# Shaping a nanobody against a RelE/ParE family toxin

The starting design is a 116-residue nanobody that sits against a mostly helical face of its target, a RelE/ParE family toxin from a type II toxin-antitoxin system of Verrucomicrobiota.

Target sequence: MDRRLVWTEKASGDIEATVRYIARRDPGAAARMGLGIYDRAQILLTQPEAGTILDEQRDGGWRKLIFRRWKIVYAIRGDAVIVGRVWPAAMGEADMQTPL

Starting nanobody: EVQLVESGGGLVQAGGSLRLFCAASGFDVGDYAIAWLRQAPGKRREWVALIFFFGLTVYADSVKDRFTISRDNAKNTVSLQMNSLKPEDTAIYFCARSGAGGLKLWGQGTQVTVSS

Backbone model:
Amino acid sequence: MDRRLVWTEKASGDIEATVRYIARRDPGAAARMGLGIYDRAQILLTQPEAGTILDEQRDGGWRKLIFRRWKIVYAIRGDAVIVGRVWPAAMGEADMQTPL
Amino acid sequence: EVQLVESGGGLVQAGGSLRLFCAASGFDVGDYAIAWLRQAPGKRREWVALIFFFGLTVYADSVKDRFTISRDNAKNTVSLQMNSLKPEDTAIYFCARSGAGGLKLWGQGTQVTVSS
Repeated sequence: MDRRLVWTEKASGDIEATVRYIARRDPGAAARMGLGIYDRAQILLTQPEAGTILDEQRDGGWRKLIFRRWKIVYAIRGDAVIVGRVWPAAMGEADMQTPL
Repeated sequence: EVQLVESGGGLVQAGGSLRLFCAASGFDVGDYAIAWLRQAPGKRREWVALIFFFGLTVYADSVKDRFTISRDNAKNTVSLQMNSLKPEDTAIYFCARSGAGGLKLWGQGTQVTVSS
């Protein structure tokens, strides 16, 4: 199957914000984290249903794929996998509104 | 075939500048993260700079503000402008492309020697 991985502006911005935040203290860790997020998402080209369904968060059909302390939030749309957000997988899900 | 070829290395005096090039074939550099790494004699390979597919760049502290990674999609190259070179920058420099499981595709390297 010839799937495409598409990163929205929000998702790219989420990665950029994460990388910039980490890079203030440890640029090597920032690079590894950004590469890790990108690499983890690549499995969706062959296993688009690998993530769990993200329960009724928006218009349905969204899934999440965990990488370390991050959620890669995506949806399958035809031949594309759309990564919509990349945000913290905080230890208390009820605490999603608190900034890291 | 998919490959990366580094060029632009050489001998330069401390304080000088060099520009390295990484030429890609078999894929578009704009679709991947591309990194520069280096290995000095007797040391482990260390990361130097990275450019993400969406354009963000990140640098190791040892080269920040002296080195600039950039990408030319039309020529399918990534370059590393190295200014204010120090003897500690002496190493073989490699470019690498992202892939499944990390940095996967590597070039053969280009030698940079900085004399004091």

Numbering runs sequentially along each chain, not by an antibody scheme. The binder's CDR2 lays Leu50, Phe52, Phe53, Phe54, Leu56 and Val58 across a target surface that includes Trp7, Glu16, Val19, Leu35 and Tyr38. Framework Trp47 covers target Pro27, Gly28 and Ala31, while CDR1 reaches target Tyr38 and CDR3 meets target Leu35 and Asp39.

All structures and outcomes here are computed, and none is a laboratory measurement. Each trial mutates the reference, meaning the best design so far.

## 1. F53M, A100R and L103V

Binder Phe53 rests on target Trp7 and Tyr38, Ala100 grazes target Asp39, and Leu103 lies against target Leu35. Is a variant with F53M, A100R and L103V a poorer binder than the reference?

Yes, it is predicted to be far poorer, and it cannot be reliably placed on the target. Altering two hydrophobic contacts at once may be responsible, but no single mutation can be blamed.

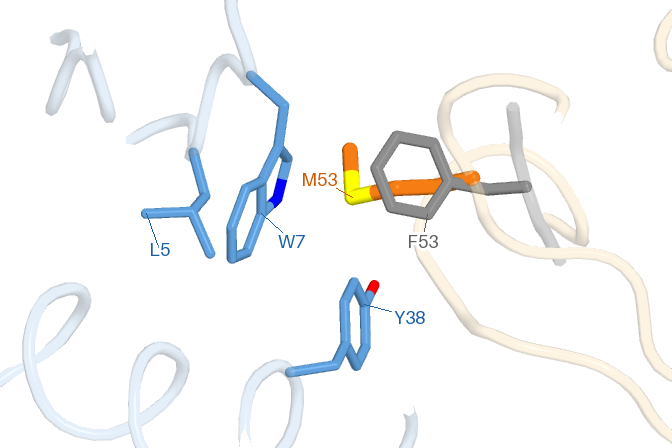
F53M beside target Leu5, Trp7 and Tyr38, with the old side chain gray, the new one orange and target residues blue. In every panel, a dashed line is a polar contact in that particular model; the discussion ignores those that don't recur across predictions.

## 2. G102D

Binder Gly102, in CDR3, only brushes target Asp39. If we introduce G102D, should we expect the binder to improve?

No, expect a decline. Asp102 keeps the same faint contact, which probably brings two negative charges uncomfortably close.

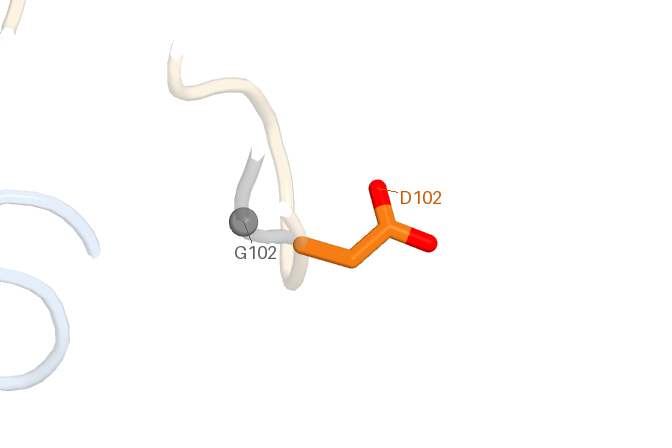
G102D, with no target residue near enough to be drawn.

## 3. D31A

In CDR1, binder Asp31 hydrogen-bonds through its backbone to target Tyr38. In your view, is D31A a gain or a loss for binding?

Seemingly neither: the prediction is a wash, and the reference stays. Ala31 makes the same backbone bond, which suggests that the acidic side chain contributes little.

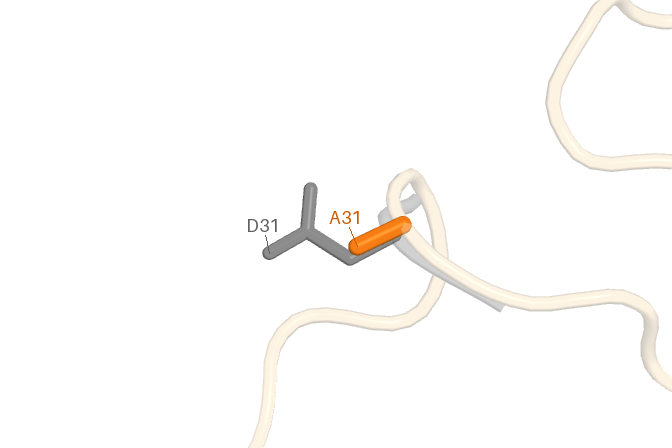
D31A, with no target residue within drawing distance.

## 4. S98I

Binder Ser98, in CDR3, lightly touches target Leu35 and Tyr38. Is the S98I variant better, worse or the same as the reference?

Far worse, by prediction, with no dependable bound arrangement. Although hydrophobic neighbors might seem to invite isoleucine, its branched side chain may not fit at the base of this loop.

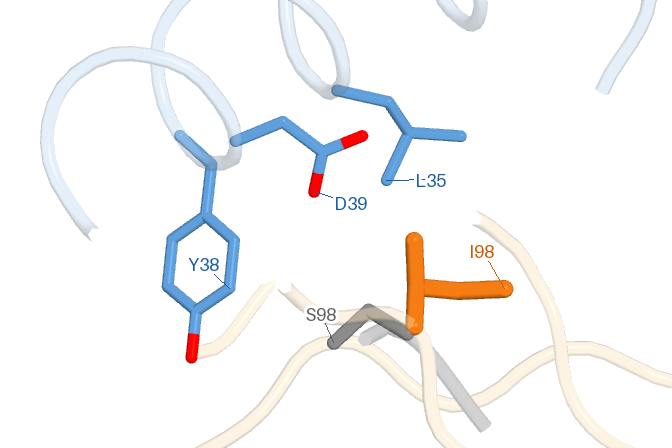
S98I with target Leu35, Tyr38 and Asp39.

## 5. F53T

The ring of binder Phe53, in CDR2, lies against target Trp7 and Tyr38. Does F53T make a poorer binder than the reference?

Yes, a poorer one is predicted. Thr53 touches and hydrogen-bonds to target Tyr38 but leaves Trp7, and the nanobody shifts. Among other changes, binder Asp61 gains a salt bridge to target Arg20, while binder Asp31 loses its bond to target Tyr38. Threonine is probably too small and polar for this aromatic patch.

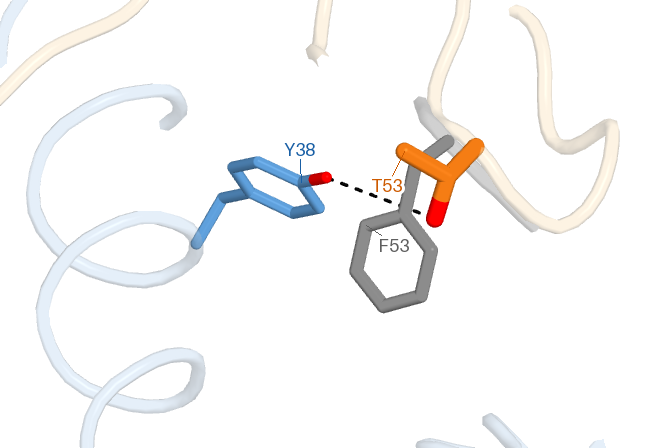
F53T beside target Tyr38, with the old binder laid onto the new pose.

## 6. A100Y

Binder Ala100, in CDR3, just reaches target Asp39. Should we expect an improvement from A100Y?

No, expect no meaningful change, so alanine stays. Tyr100 only skims target Asp39 and Ile43, and its ring apparently finds little surface to bury.

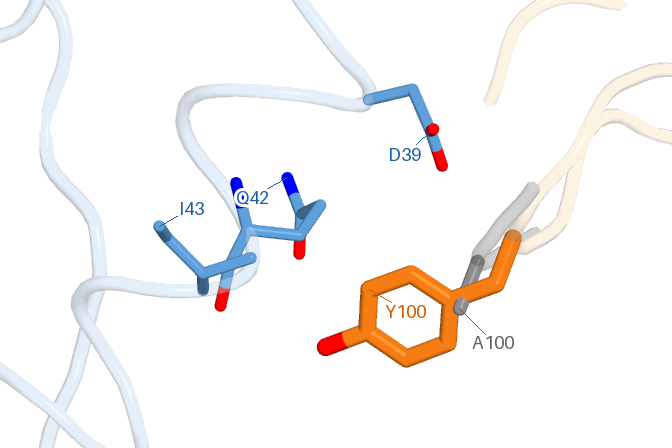
A100Y with target Asp39, Gln42 and Ile43.

## 7. F54L

Binder Phe54, in CDR2, sits on target Ser12 and Ile15. Would you call F54L a gain or a loss for binding?

A predicted gain, and the variant becomes the reference. Leu54 rests on target Ser12 and Glu16, and the backbones of binder residues 53 and 54 now hydrogen-bond to that glutamate. Binder Phe52 gains contact with target Glu16 and Tyr38, although binder Asp31 and Asp61 lose their holds on target Tyr38 and Pro27. The smaller hydrophobic side chain may let CDR2 settle around the glutamate.

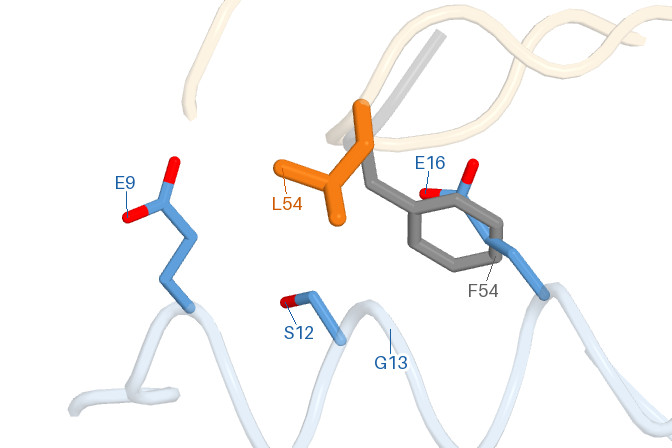
F54L with target Glu9, Ser12, Gly13 and Glu16, the old binder laid onto the new pose.

## 8. L56N

Binder Leu56, in CDR2, lies across target Glu16, Val19 and Arg20, with a backbone hydrogen bond to Glu16. Does L56N leave binding better, worse or the same?

Much worse in the prediction, which yields no trustworthy pose. Asparagine is close to leucine in size, so the likely problem is a polar amide where the target offers a nonpolar surface.

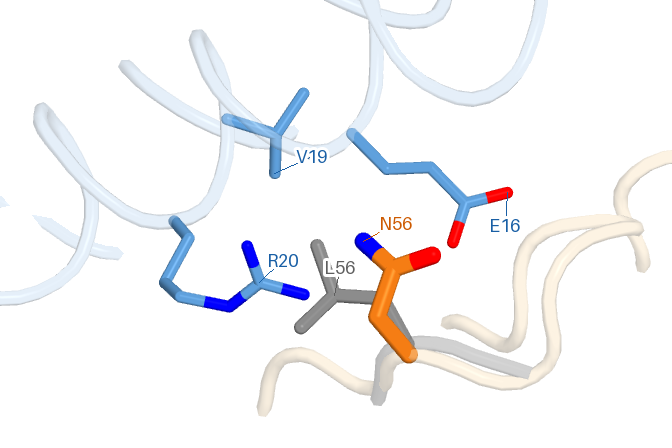
L56N with target Glu16, Val19 and Arg20, the variant laid onto the earlier design's pose.

## 9. G55N, S98R and G102H

Binder Gly55, Ser98 and Gly102 make glancing contact with target Glu16, Leu35 and Asp39, respectively. Is a variant with G55N, S98R and G102H a poorer binder than the reference?

Yes, it is computed to be poorer. Arg98 lies on target Leu35 and Tyr38, bonds to Tyr38 through its backbone and forms a salt bridge with target Asp39, while Asn55 and His102 make no lasting contact. The nanobody shifts, and its Trp47 leaves target Pro27, Gly28 and Ala31. That loss may outweigh the new contacts, though the mutations cannot be judged separately.

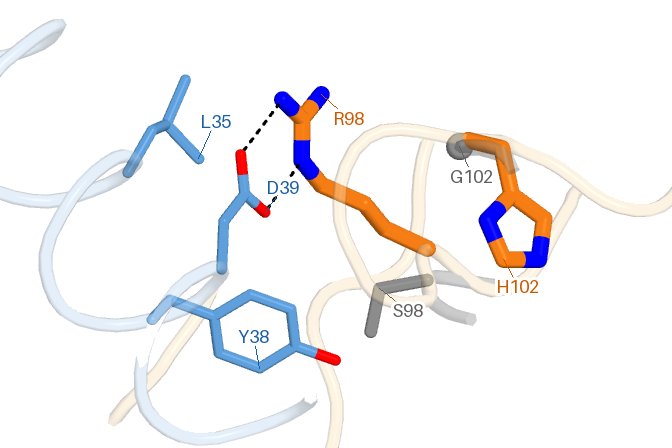
S98R and G102H with target Leu35, Tyr38 and Asp39, the old binder laid onto the new pose.

## 10. F52I

Binder Phe52, in CDR2, spans target Glu16, Val19, Gly34 and Tyr38. If we introduce F52I, should the binder improve?

No, expect a steep decline, with no convincing placement on the target. A helical glycine such as target Gly34 leaves a shallow hollow that a flat ring can cover, and isoleucine probably lacks the shape and reach.

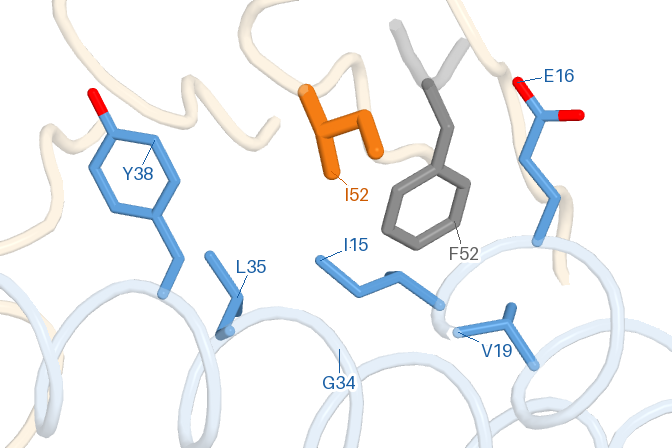
F52I among target Ile15, Glu16, Val19, Gly34, Leu35 and Tyr38.

## 11. L54Q

Binder Leu54 contacts target Ser12 and Glu16, and its backbone bonds to the latter. Is L54Q a gain or a loss, do you think?

Seemingly a large loss in predicted binding. Gln54 finds no stable contact and the pose moves. Binder Phe52 loses its contact with target Glu16, binder Phe53 loses its bond there, and binder Leu56 leaves target Arg20. Leucine's nonpolar bulk appears to help seat the whole loop.

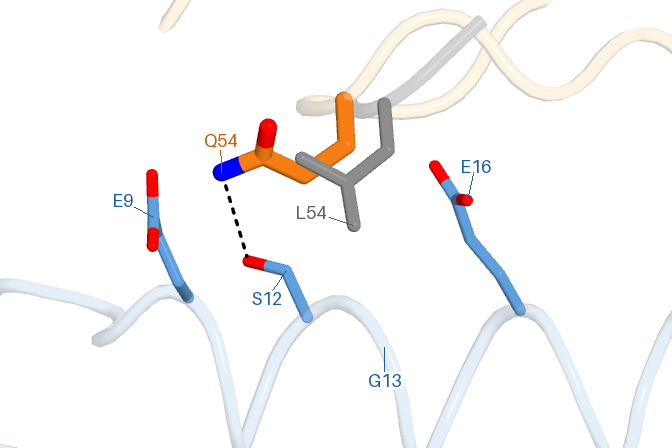
L54Q with target Glu9, Ser12, Gly13 and Glu16.

## 12. F53Y

Binder Phe53 touches target Trp7 and Tyr38 and has a backbone bond to target Glu16. Is the F53Y variant better, worse or the same as the reference?

About the same, as modelled, and it is not kept. Tyr53 retains the backbone bond and the contact with target Tyr38 but no longer leans on Trp7. The added hydroxyl seems to bring no net benefit.

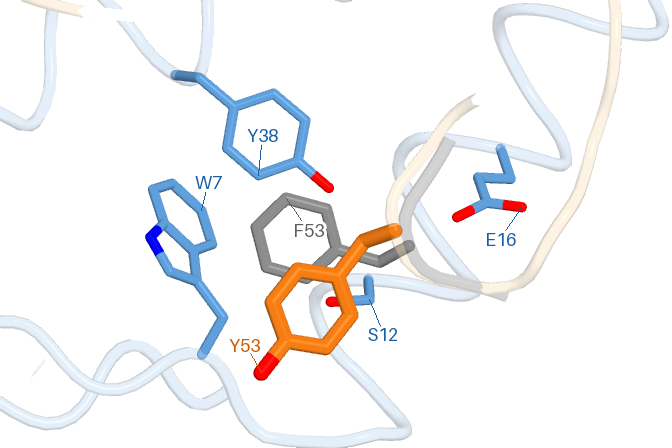
F53Y with target Trp7, Ser12, Glu16 and Tyr38.

## 13. F53L

The reference still sets its Phe53 against target Trp7 and Tyr38. Is the F53L variant a poorer binder?

No, it is predicted to be better, and it becomes the reference. Leu53 keeps both aromatic partners and the backbone bond to target Glu16. These unchanged contacts do not explain the gain, though leucine may fit the space more comfortably.

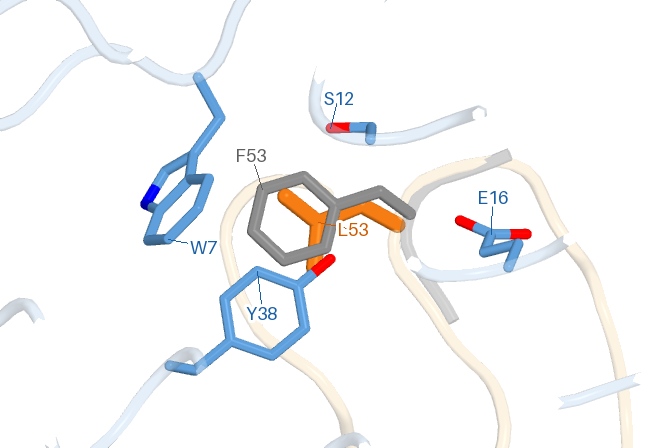
F53L with target Trp7, Ser12, Glu16 and Tyr38.

## 14. L50F, A100V and L103F

Binder Leu50 rests on target Ala31 and Leu35, Ala100 now meets target Gln42, and Leu103 touches target Leu35. Should we expect L50F, A100V and L103F together to improve the binder?

No, expect a large decline. Each new side chain keeps its predecessor's partners, so the contacts offer no explanation. Crowding by two rings around target Leu35 is one possibility, but no mutation is isolated here.

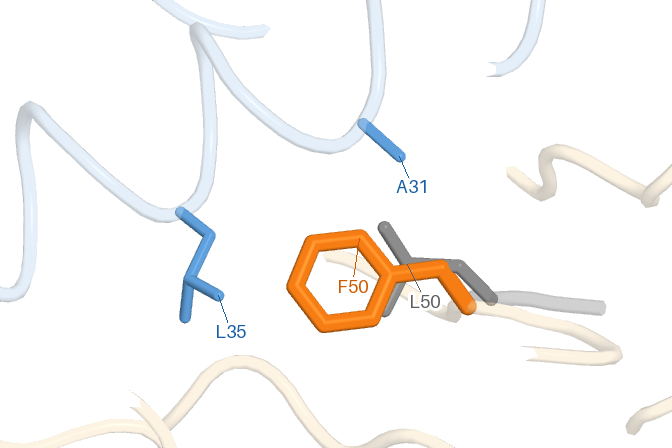
L50F with target Ala31 and Leu35.

## 15. G102A

In the current reference, binder Gly102 makes a backbone hydrogen bond to target Asp39. Would you judge G102A a gain or a loss?

Seemingly neither: predicted binding holds level, and the reference is unchanged. Ala102 preserves the bond. A small neutral side chain appears tolerable here, consistent with charge being the trouble with aspartate.

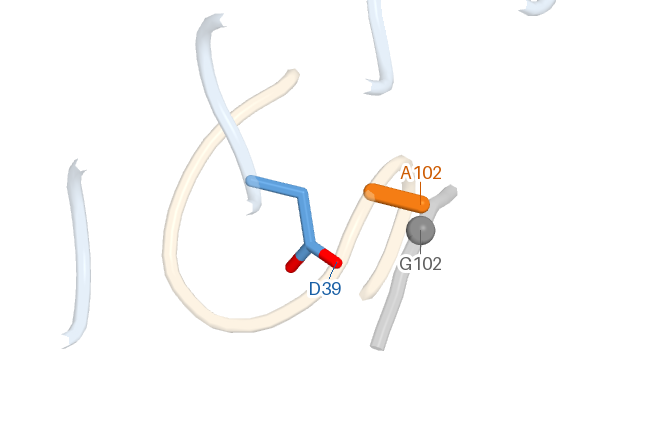
G102A beside target Asp39.

## 16. L54K, G99H and L103F

Binder Leu54 now lies against target Glu9, Ser12 and Glu16. In CDR3, Gly99 skims target Asp39 and Gln42, and Leu103 meets target Leu35. Do L54K, G99H and L103F make binding better, worse or the same?

Far worse, according to the prediction. Lys54 forms a salt bridge with target Glu9, His99 grazes target Asp39 and Phe103 stays on target Leu35, but binder Leu53 loses its backbone bond to target Glu16. A disturbed CDR2 may be the cause. L103F also appears in trial 14, however, so the blame remains uncertain.

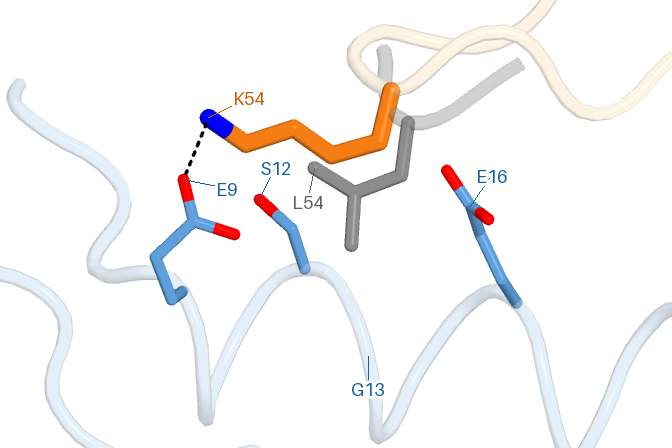
L54K with target Glu9, Ser12, Gly13 and Glu16.

## 17. A33P, G101R and G102A

Binder Ala33, in CDR1, scarcely reaches target Leu35, while the backbones of binder Gly101 and Gly102 bond to target Asp39. Is a variant with A33P, G101R and G102A poorer than the reference?

No, it is a better binder by prediction, and all three mutations carry forward. Pro33 presses on target Leu35 and Tyr38, whereas Arg101 and Ala102 merely brush target Asp39. Proline may add nonpolar contact and stiffen CDR1, and arginine may complement the nearby negative charge. G102A alone makes little difference, but neither other mutation is tested singly.

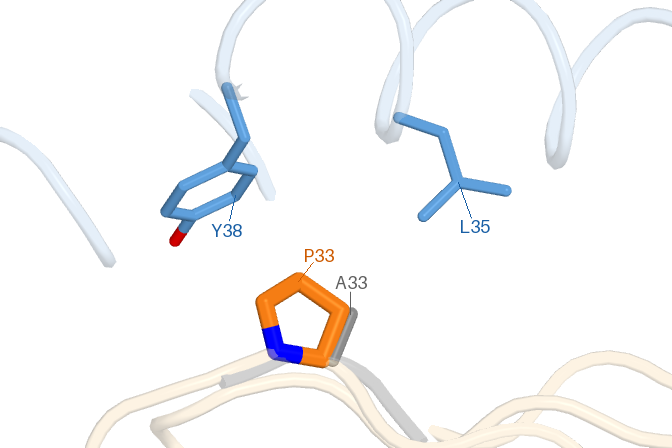
A33P with target Leu35 and Tyr38.

## 18. L50R

Binder Leu50, in CDR2, covers target Ala31 and Leu35. If we introduce L50R, should we expect improvement?

No, expect a decline. Arg50 hydrogen-bonds to the backbone of target Ala31 and still touches target Leu35, but binder Pro33 and Leu103 both lose contact with that leucine. The long, charged side chain probably disrupts this hydrophobic cluster.

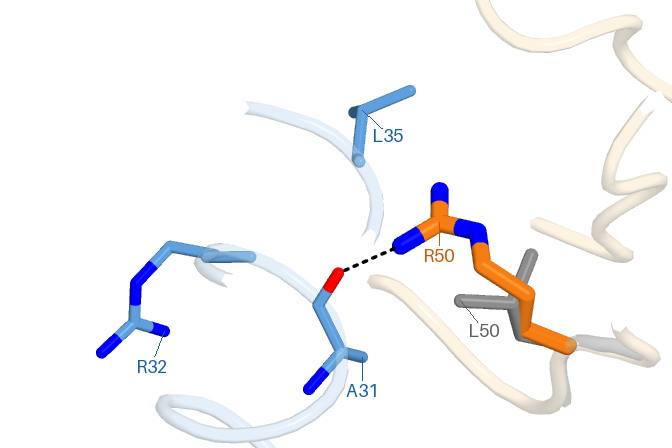
L50R with target Ala31, Arg32 and Leu35.

## 19. G55I, A102P and L103E

Binder Gly55 and Ala102 lightly touch target Glu16 and Asp39, respectively, and binder Leu103 rests on target Leu35. Are G55I, A102P and L103E together a gain or a loss, in your view?

A loss, as computed. Binder Ile55 and Gly99 gain backbone bonds to target Glu16 and Asp39, respectively, but Pro102 and Glu103 hold no consistent contact. Trading a hydrophobic contact for a negative charge is a plausible cause, although the other mutations may contribute.

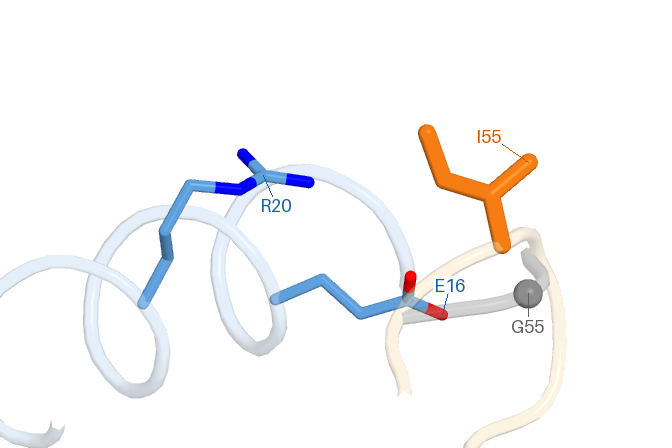
G55I with target Glu16 and Arg20.

## What this target wants from a binder

The best design comes from trial 17 and carries A33P, F53L, F54L, G101R and G102A. It is predicted to bind far better than the starting nanobody, with a confidently modelled interface.

Final sequence: EVQLVESGGGLVQAGGSLRLFCAASGFDVGDYPIAWLRQAPGKRREWVALIFLLGLTVYADSVKDRFTISRDNAKNTVSLQMNSLKPEDTAIYFCARSGARALKLWGQGTQVTVSS

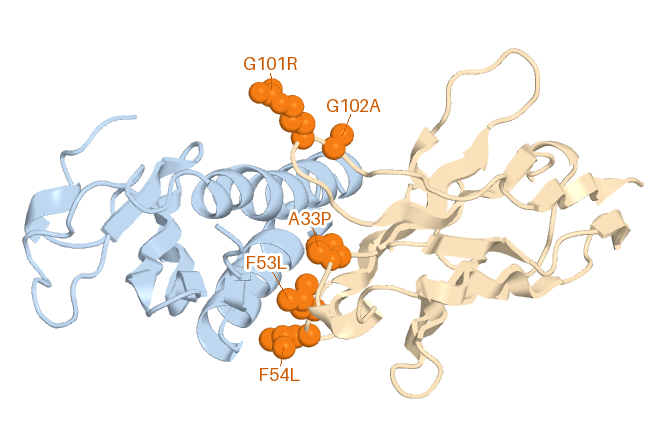
The whole final complex, with the target pale blue, the binder pale orange and side chains that differ from the start as orange spheres.

The predictions favor a hydrophobic CDR2 whose backbone, at positions 53, 54 and 56, hydrogen-bonds to target Glu16. Leucine fares best among the residues tried at those positions: binder Leu53 on target Trp7 and Tyr38, Leu54 on target Glu9, Ser12 and Glu16, and Leu56 on target Glu16, Val19 and Arg20. At binder position 52, they strongly prefer the phenylalanine ring to isoleucine.

They also favor a compact nonpolar cluster of binder Pro33, Leu50 and Leu103 around target Leu35. Binder Trp47 and Val58, never mutated here, cover the region around target Pro27. The CDR3 tip is more permissive, tolerating tyrosine at 100 and alanine at 102.

The predictions discourage threonine at binder position 53, polar amides at 54 and 56, arginine at 50, isoleucine at 98 and aspartate at 102. Every variant replacing binder Leu103 also fares worse, though always alongside other mutations. In these models, a new salt bridge or hydrogen bond does not appear to compensate for unsettling the hydrophobic contacts.